# Reading a Two-Helix Grip on a Bacterial Peptidase

## The surface under the binder

Picture a patch of the target, a bacterial peptidase, built mostly from loops. One stretch runs from W136 to R143, with the aromatic ring of F141 in its midst. Beside it lie the K40 to D43 loop and N90, and on the other side the V164 to I167 loop, with M170 and K174 on the helix that follows.

Target: MKTLILTSSGKLITSNKLDYFLPKPISESKILYVTTASNKIPDTSIIEKQKQIMSKLNYIYTEYDITNKSKEELKKVLSEQDIVYVEGGNTFYLLKSVRESGFDEILKEFIPKGLVYIGTSAGSYIASPSIITASWAKDGFDRCGVTDFKAMGLVPFLMQVHYVTGIKKMLEGKVKDLDLPLHVLNDDQAIVVKGETIQLIGGGEEIIM

The binder is a small protein that lays two helices across this patch. Helix 1 runs from the V164 to I167 loop towards R143, and helix 2 covers F141, D142 and the K40 loop.

Starting binder: MSEEDQEALDEEKWELYEELRKQAEAEFDRRVAAAGGGEAATERISDELIKKYYAIQEQRVRELEAKYQ

Computed backbone of the complex, before any changes:
């Protein structure tokens, strides 16, 4: 059975609120913490803070960069993990690295076998069939040479994260052009996918466009 | 800051992000075409434009935030 947890910010991941949805407690899980999206961002303080919190909570994690990794290397490292946690940063750089390494192919093999996927920000966007929505946001000019937005397609829906009320009008205008369902999250929310079940969790009302 | 001011600030930021994305795309296309294409020139132009537009965005966001202080 596949399990994906797609978040907007990293706070739910360190909140102890995910254990109900996991095969075992997150603090007892082996986590591959994929920081590839942060390779091309100027300020990585959010990543360093997240690592400090995870270490303080005694999470079992290994920081990992998929850039220039082979499929065989990815299979080996992922076979040892309970969770692959894909961190935020530049979604376009992450997509480039996913394509060059074959990370999406390896995840499609391992997730049905029980590997849990957790994404935050860029890590949530990349799990969709397309990262078109990431192009609308802050830093959308920083495309790292990417012109085709087809992404991993681990879920059948698009994501918009970091929602605040002030962007509602902009999103309403853009949603009309989408050919897939869109899930919109504020920073206190996540989408949990277990098998065929899709469930919103976290604070606040469901955001509908 | 009031909720109304925060919503207005967020709306202006999103308008700015779209403006900068369109400007960067147009400038990228012009410069790559003028250089004759090629992978090395494309990468160099991309890196230069990204540095430029991060600086522009940072300054413009600071100005918007100051407007609503």
């Amino acid at each position: 059975m596949k399990t994906l947890i797609l978040t907007s910010s990293g706070k739910l991941i360190t909140s102890n609120k995910l254990d109900y949805f996991l095969p075992k407690p997150i603090s007892e899980s082996k986590i591959l913490y994929v920081t590839t999206a942060s390779n091309k961002i100027p300020d990585t303080s959010i990543i360093e803070k997240q690592k400090q919190i995870m270490s303080k909570l005694n999470y079992i994690y290994t920081e990992y960069d998929i850039t220039n990794k082979s499929k065989e290397e990815l299979k080996k490292v992922l076979s040892e993990q309970d969770i692959v946690y894909v961190e935020g940063g530049n979604t376009f750089y992450l997509l480039k690295s996913v394509r060059e390494s074959g990370f999406d192919e390896i995840l499609k093999e391992f997730i049905p076998k029980g590997l849990v996927y957790i994404g935050t920000s860029a890590g949530s966007y990349i799990a969709s069939p397309s990262i078109i929505t990431a192009s609308w946001a802050k830093d959308g000019f920083d495309r790292c040479g990417v012109t085709d937005f087809k992404a991993m397609g681990l879920v059948p829906f698009l994501m918009q994260v970091h929602y605040v009320t002030g962007i509602k009008k902009m999103l309403e205008g853009k949603v009309k052009d989408l050919d897939l369902p869109l899930h919109v999250l504020n920073d206190d929310q996540a989408i949990v996918v277990k098998g065929e079940t899709i469930q919103l969790i976290g604070g606040g009302e469901e955001i509908i466009m | 800051m009031s909720e109304e001011d925060q919503e207005a600030l967020d709306e202006e930021k999103w308008e700015l992000y779209e403006e900068l994305r369109k400007q960067a795309e147009a400038e990228f296309d012009r410069r790559v075409a003028a250089a004759g294409g090629g992978e090395a020139a494309t990468e160099r132009i991309s890196d230069e434009l990204i540095k430029k537009y991060y600086a522009i965005q940072e300054q413009r966001v600071r100005e918007l935030e100051a407007k609503y202080q």

Every structure and every verdict here is a model's computed view of the interface; nothing has been measured at the bench. In each round, changes are made to the running best, and we ask how the prediction responds.

## F141 and its neighbours

Begin on helix 2 of the binder with Q57. It hydrogen-bonds to the target's D139, both side chain and backbone, and rests against F141. Now shorten it: Q57S. What is the net effect on binding when the running best is altered this way? A net loss in predicted binding, so Q57 stays. S57 still touches F141, but its bonds to D139 are gone. Serine is probably too short to replace glutamine's polar reach.

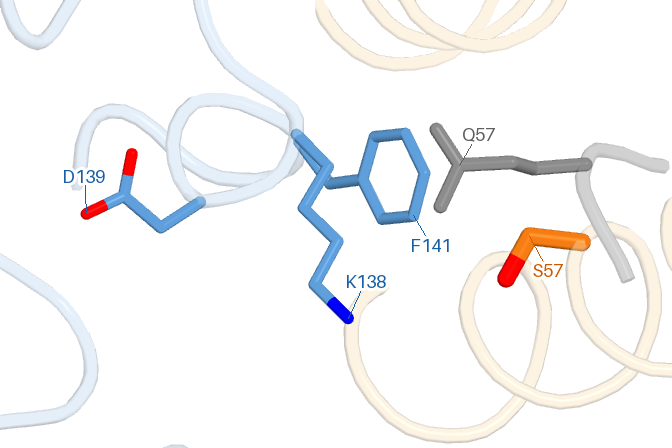
Close-up of Q57S near target residues K138, D139 and F141, with the old side chain in gray, the new one in orange and the target in blue. These views use one predicted model apiece and draw its polar contacts as dashes; the description keeps to bonds found in a majority of the models.

Cross to helix 1, where the binder's Y17 lies against A137 and K138 of the target. Swap one aromatic for a larger one: Y17W. Is binding preserved, improved or reduced? Improved, by the model's estimate, and W17 joins the running best. The new ring keeps A137 and K138 and adds D139 and F141. The broader aromatic surface likely suits this stretch, even though the nearby E18 loses its salt bridge with K174.

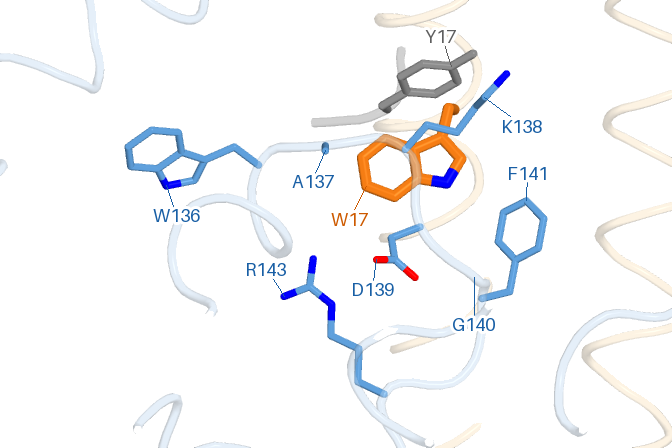
Close-up of Y17W with target residues W136, A137, K138, D139, G140, F141 and R143.

## The T165 and G166 loop

At the start of helix 1, the binder's E7 hydrogen-bonds to T165 and packs against it. Further along, F28 only grazes D142. This round changes both: E7K and F28S. Is the double variant going to bind the target worse? Yes, worse, the model expects, and neither change is kept. K7 now merely brushes T165 and G166, and S28 has no lasting contact. Losing the hydrogen bond at T165 may contribute, but the pair can't tell us which change matters more.

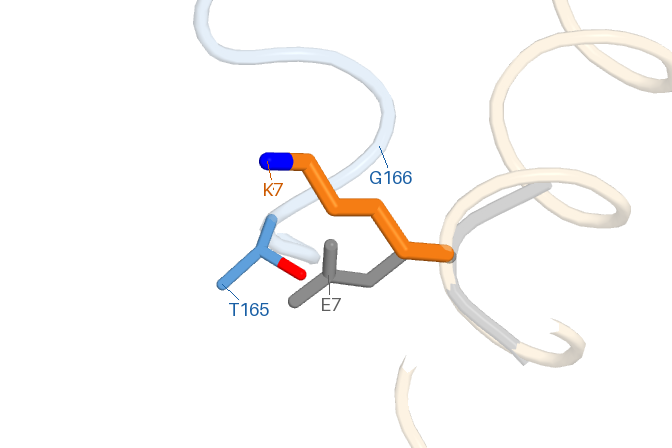
Close-up of E7K beside target residues T165 and G166.

One helical turn on sits the binder's D10, packed against V164. Keep the charge and lengthen the side chain: D10E. What is the net effect on binding? A large net loss, as predicted, and D10 is retained. The model can no longer settle on a dependable placement for the binder, so there are no new contacts to interpret. Charge alone can't be the reason, since it hasn't changed; the contacts leave this result unexplained.

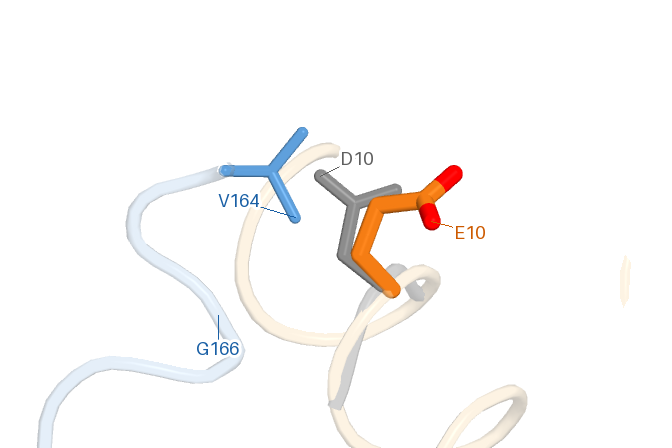
Close-up of D10E, the variant laid onto the earlier design's pose, with target residues V164 and G166.

Return to E7, and pair it with S46 on helix 2, which hydrogen-bonds to the target's K40 and D142. The changes are E7D and S46V. Is binding preserved, improved or reduced? Preserved, more or less, in the prediction, and the running best stands. D7 keeps the hydrogen bond to T165 and also rests on G166. V46 gives up its polar bonds and packs on C144 instead. Aspartate has the same charge as glutamate, which probably explains why T165 accepts it.

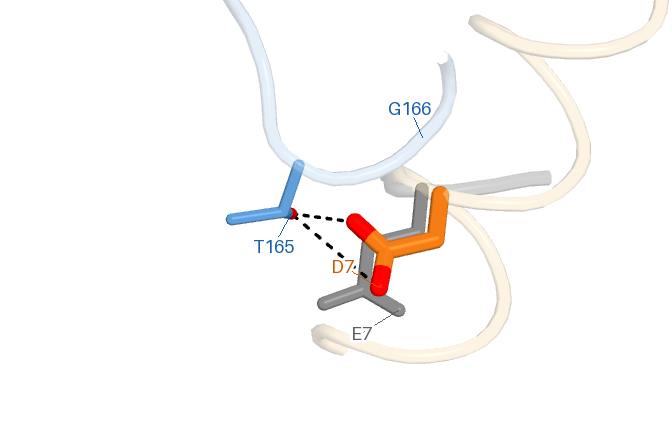
Close-up of E7D beside target residues T165 and G166.

## From the K40 loop back to G166

Two binder residues on opposite helices come next. L20 packs on F141, while D47 forms a salt bridge with K40. Change them together: L20Q and D47S. Is this variant going to bind the target worse? Yes, and by a wide margin in the model's view, so L20 and D47 remain. The binder loses its reliable placement altogether. One change removes a greasy side chain from F141 and the other removes a charge from K40. Either could hurt, and this round can't separate them.

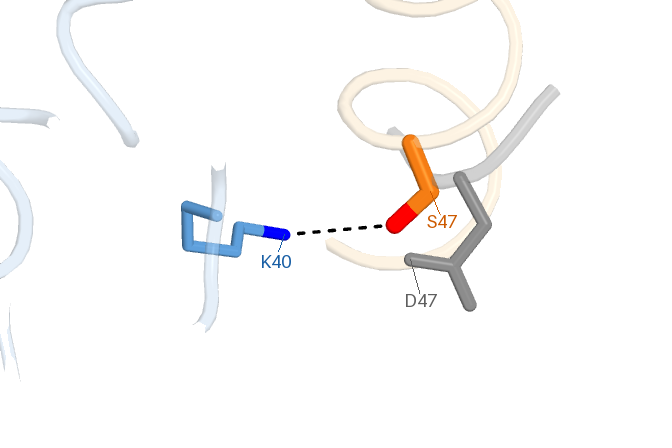
Close-up of D47S beside target residue K40.

Now try the longer acid at position 10 again, this time with company. D10 still packs on V164, and its neighbour E11 only skims G166 and K169. The changes are D10E and E11L. What is the net effect on binding? A net gain in the prediction, and both changes are carried forward. E10 keeps V164 and adds a hydrogen bond to the backbone of G166, while L11 still only grazes G166. The longer side chain probably helps E10 reach that backbone. Yet D10E alone did badly, so the benefit belongs to the pair, and L11's light contact doesn't show how it helps.

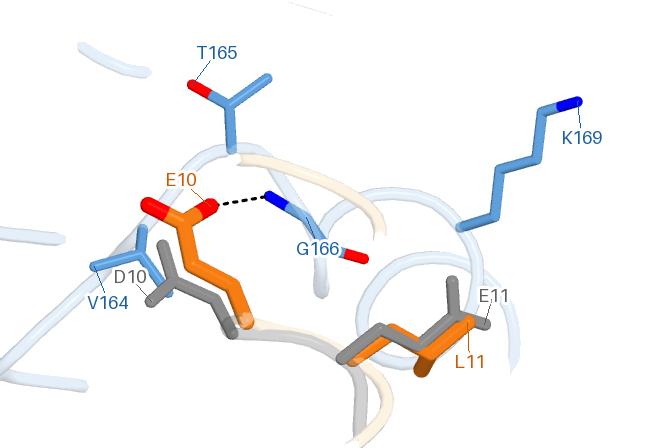
Close-up of D10E and E11L with target residues V164, T165, G166 and K169.

## The R143 corner

The binder's R21 packs on the target's R143, although the two carry like charges. Would removing that charge help? Try R21N. Is binding preserved, improved or reduced? Reduced, and heavily, according to the model; R21 is kept. N21 does find hydrogen bonds to the backbone of S135, A137 and F141, and it packs on G140. But the whole pose shifts, W17 and L20 come away from F141, and E10 loses the backbone of G166. The new polar bonds probably don't repay that lost packing.

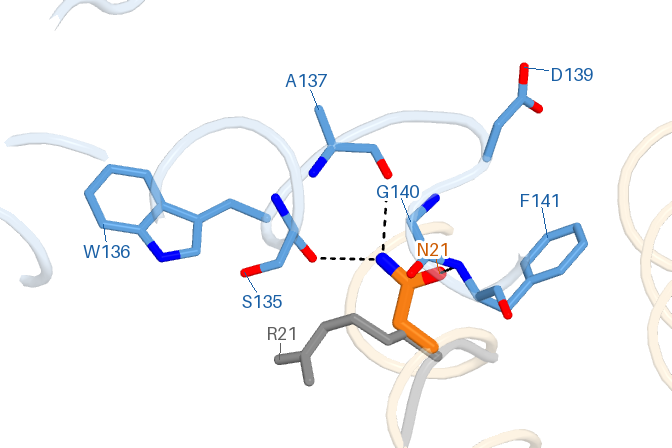
Close-up of R21N, the old binder laid onto the new pose, with target residues S135, W136, A137, D139, G140 and F141.

What if the same change comes with another on helix 2? There I50 packs on K40, P42 and D142. The changes are R21N and I50E. Is this variant going to bind the target worse? Yes, worse, the model predicts, and neither is adopted. N21 makes the same backbone bonds, the pose shifts again, and W17 and L20 once more leave F141. E50 ends up against D142, acid beside acid, which is likely unfavorable in this pose.

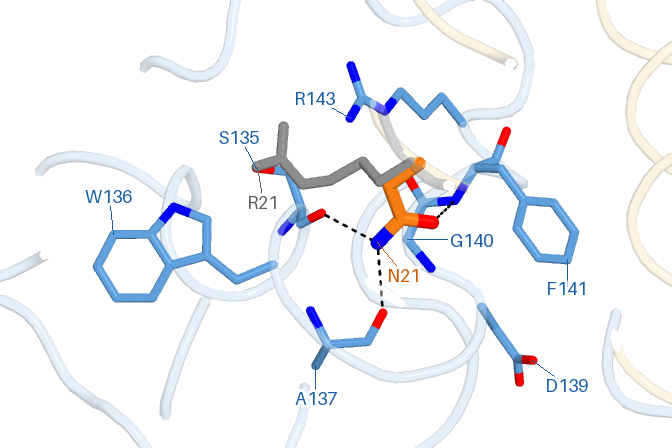
Close-up of R21N, the old binder laid onto the new pose, with target residues S135, W136, A137, D139, G140, F141 and R143.

Take S46 by itself now, still hydrogen-bonded to K40 and D142, and strip its side chain away: S46G. What is the net effect on binding? A large net loss in the prediction, so S46 stays. G46 only grazes D142. Missing hydrogen bonds can't be the whole story, because V46 lacked them too and its double variant held level. Glycine also tends to loosen a helix, which may be the greater cost.

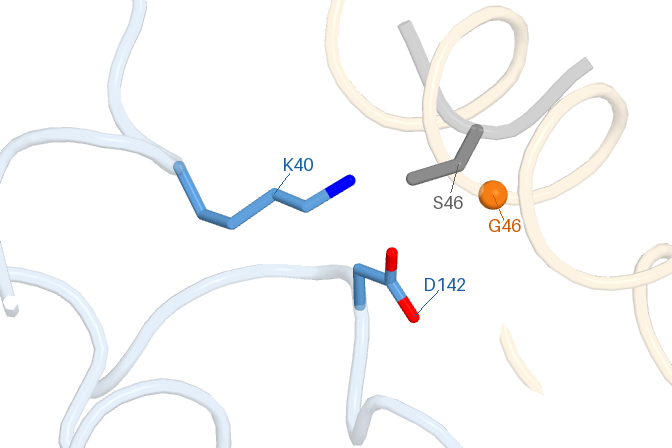
Close-up of S46G beside target residues K40 and D142.

Next, the binder's E25, which forms a salt bridge with R143. Replace it with a small neutral residue: E25S. Is binding preserved, improved or reduced? Reduced, and severely, in the model's estimate; E25 remains. The binder no longer has a trustworthy placement. Losing the charge that pairs with R143 is a plausible cause in this version of the design.

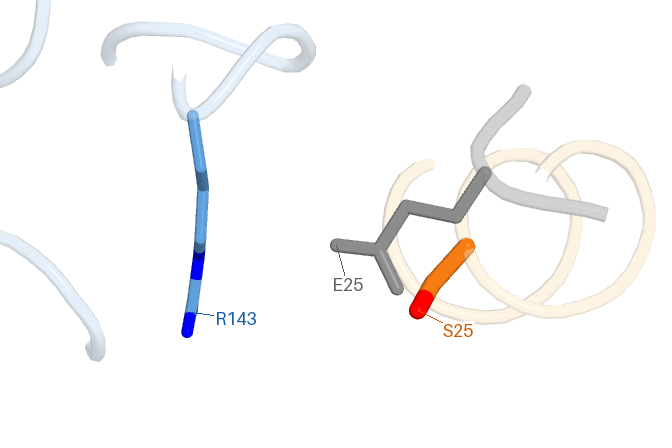
Close-up of E25S beside target residue R143.

## D142 and the facing helix

I50 returns, alone this time, still packed on K40, P42 and D142. Make it acidic: I50E. Is the variant going to bind the target worse? No, better, the model says, and E50 enters the running best. Here it hydrogen-bonds to N90 and to the backbone of F141 and D142, and packs on both of those residues. A polar side chain can probably use this loop in ways isoleucine can't. There is a trade: E25 no longer holds its salt bridge with R143.

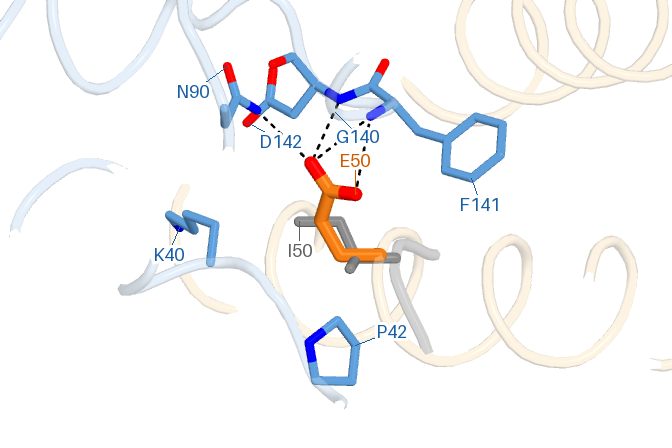
Close-up of I50E with target residues K40, P42, N90, G140, F141 and D142.

What about F28, which barely meets D142? Exchange the ring for a smaller greasy side chain: F28L. What is the net effect on binding? A large net loss, by prediction, and F28 is kept. L28 grazes D142 just as F28 did, but elsewhere E10 loses the backbone of G166 and E50 loses N90. The contacts at position 28 itself don't explain so big a drop.

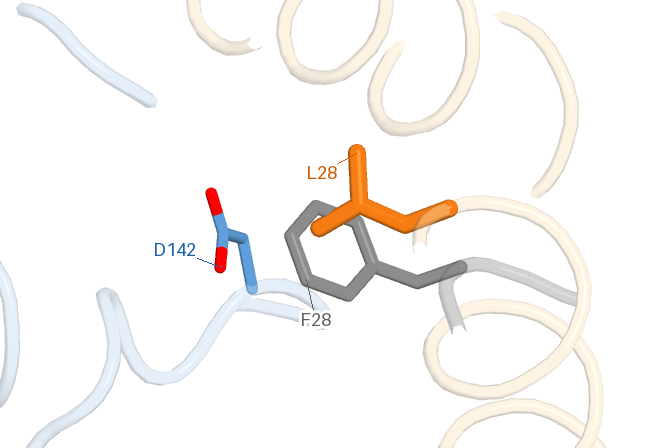
Close-up of F28L beside target residue D142.

## Helix 1 once more

R21 still packs on R143, but E25 now has no lasting contact with the target. Change both: R21N and E25S. Is binding preserved, improved or reduced? Greatly reduced, the model suggests, and both originals stay. No dependable pose survives. Asparagine lacks arginine's length and charge, which may matter here, though the pair leaves the blame open.

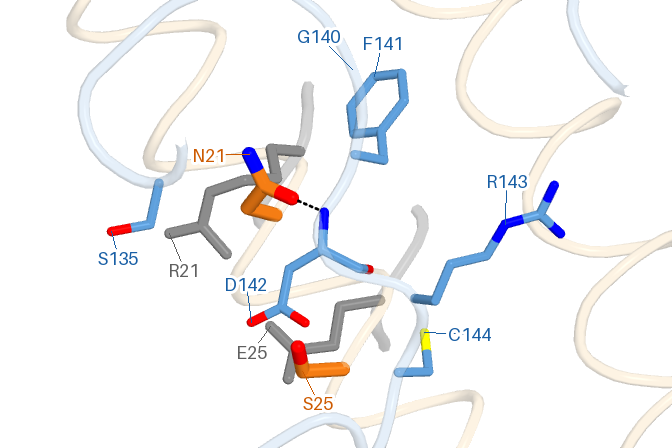
Close-up of R21N and E25S with target residues S135, G140, F141, D142, R143 and C144.

Now combine E25S with F28L, when E25 touches nothing steadily and F28 only skims D142. Is this variant going to bind the target worse? Yes, much worse in the prediction, so neither is taken up. S25 is as idle as E25 was, and L28 still just skims D142. Losses appear elsewhere: E10 from the backbone of G166, A24 from F141, E50 from N90. F28L alone brought a similar fall, so it may account for much of this one.

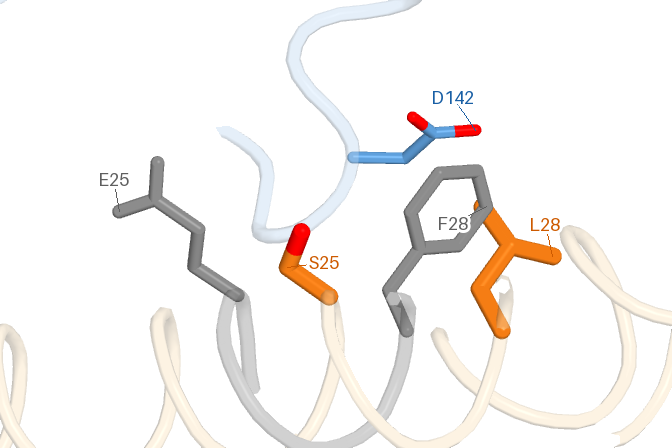
Close-up of F28L and E25S beside target residue D142.

Two well-connected binder residues follow. W14 hydrogen-bonds to the backbone of W136 and packs on I167 and M170; E50 holds N90 and the backbone of F141 and D142. The changes are W14L and E50Y. What is the net effect on binding? A large net loss, the model expects, and W14 and E50 stay. The placement falls apart. Leucine can't make tryptophan's side-chain hydrogen bond, and tyrosine lacks glutamate's charge; either may be to blame.

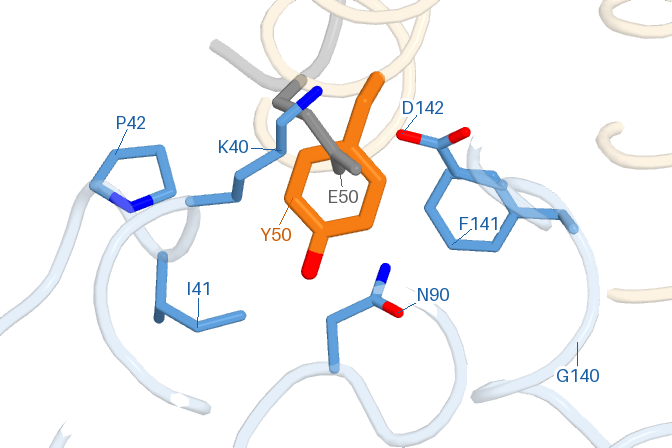
Close-up of E50Y with target residues K40, I41, P42, N90, G140, F141 and D142.

Finally, E25S by itself, in a design where E25 has no steady partner. Is binding preserved, improved or reduced? Preserved, roughly, as the model sees it, and E25 is left in place. S25 touches nothing steadily either. With no salt bridge to lose, the change probably has little to disturb.

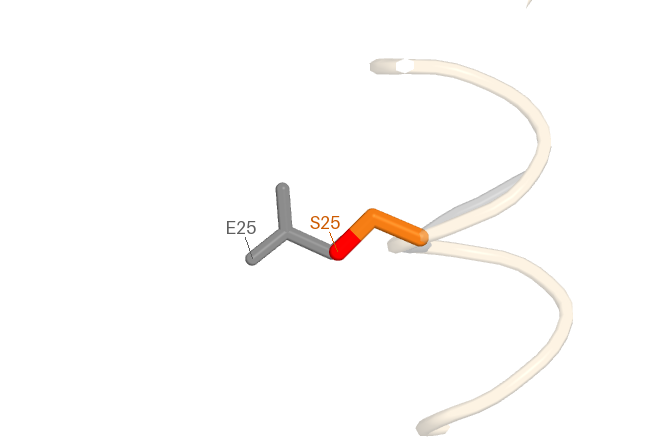
Close-up of E25S, where no target residue is close enough to be drawn.

## The assembled interface

The overall best is therefore the design carrying Y17W, D10E, E11L and I50E, predicted to bind far better than the starting binder.

Final binder: MSEEDQEALELEKWELWEELRKQAEAEFDRRVAAAGGGEAATERISDELEKKYYAIQEQRVRELEAKYQ

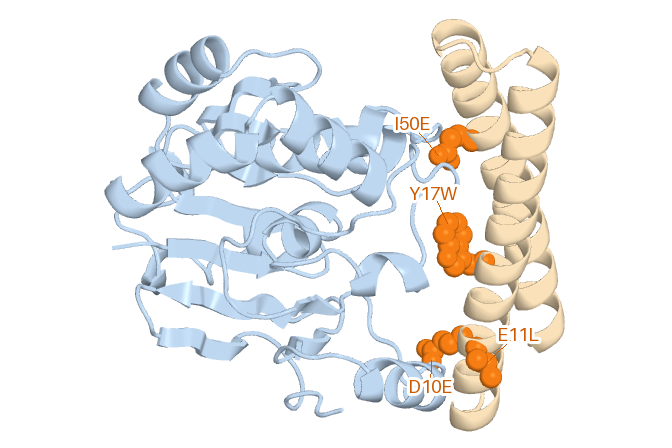
The whole final complex, with the target in pale blue, the binder in pale orange and the side chains that differ from the start as orange spheres.

## What this target wants from a binder

F141 is the centerpiece. The predictions favor surrounding it with greasy and aromatic side chains: W17 gives a clear gain, and L20, A24, Y53 and Y54 pack there too. Q57 is also worth keeping over serine. W14 serves the neighbouring W136, I167 and M170, though it and L20 were tested only alongside other changes.

At the T165 and G166 loop, the predictions favor acids. Position 7 seems to accept glutamate or aspartate, while lysine did poorly in a pair. At position 10, glutamate is favored together with L11, not on its own.

On helix 2, E50 suits N90 and the backbone around D142, provided the pose holds. D47 offers K40 an opposite charge, though its own contribution is unproven. Position 46 appears to tolerate serine or valine, but not glycine.

What should be avoided? Asparagine at position 21 fares badly every time, despite the like charges of R21 and R143. F28 is best left alone, even though its contacts don't say why. And E25 teaches the broadest lesson: replacing it looks costly while it bridges R143, and nearly free once that bridge is gone. A residue's predicted worth depends on the design around it.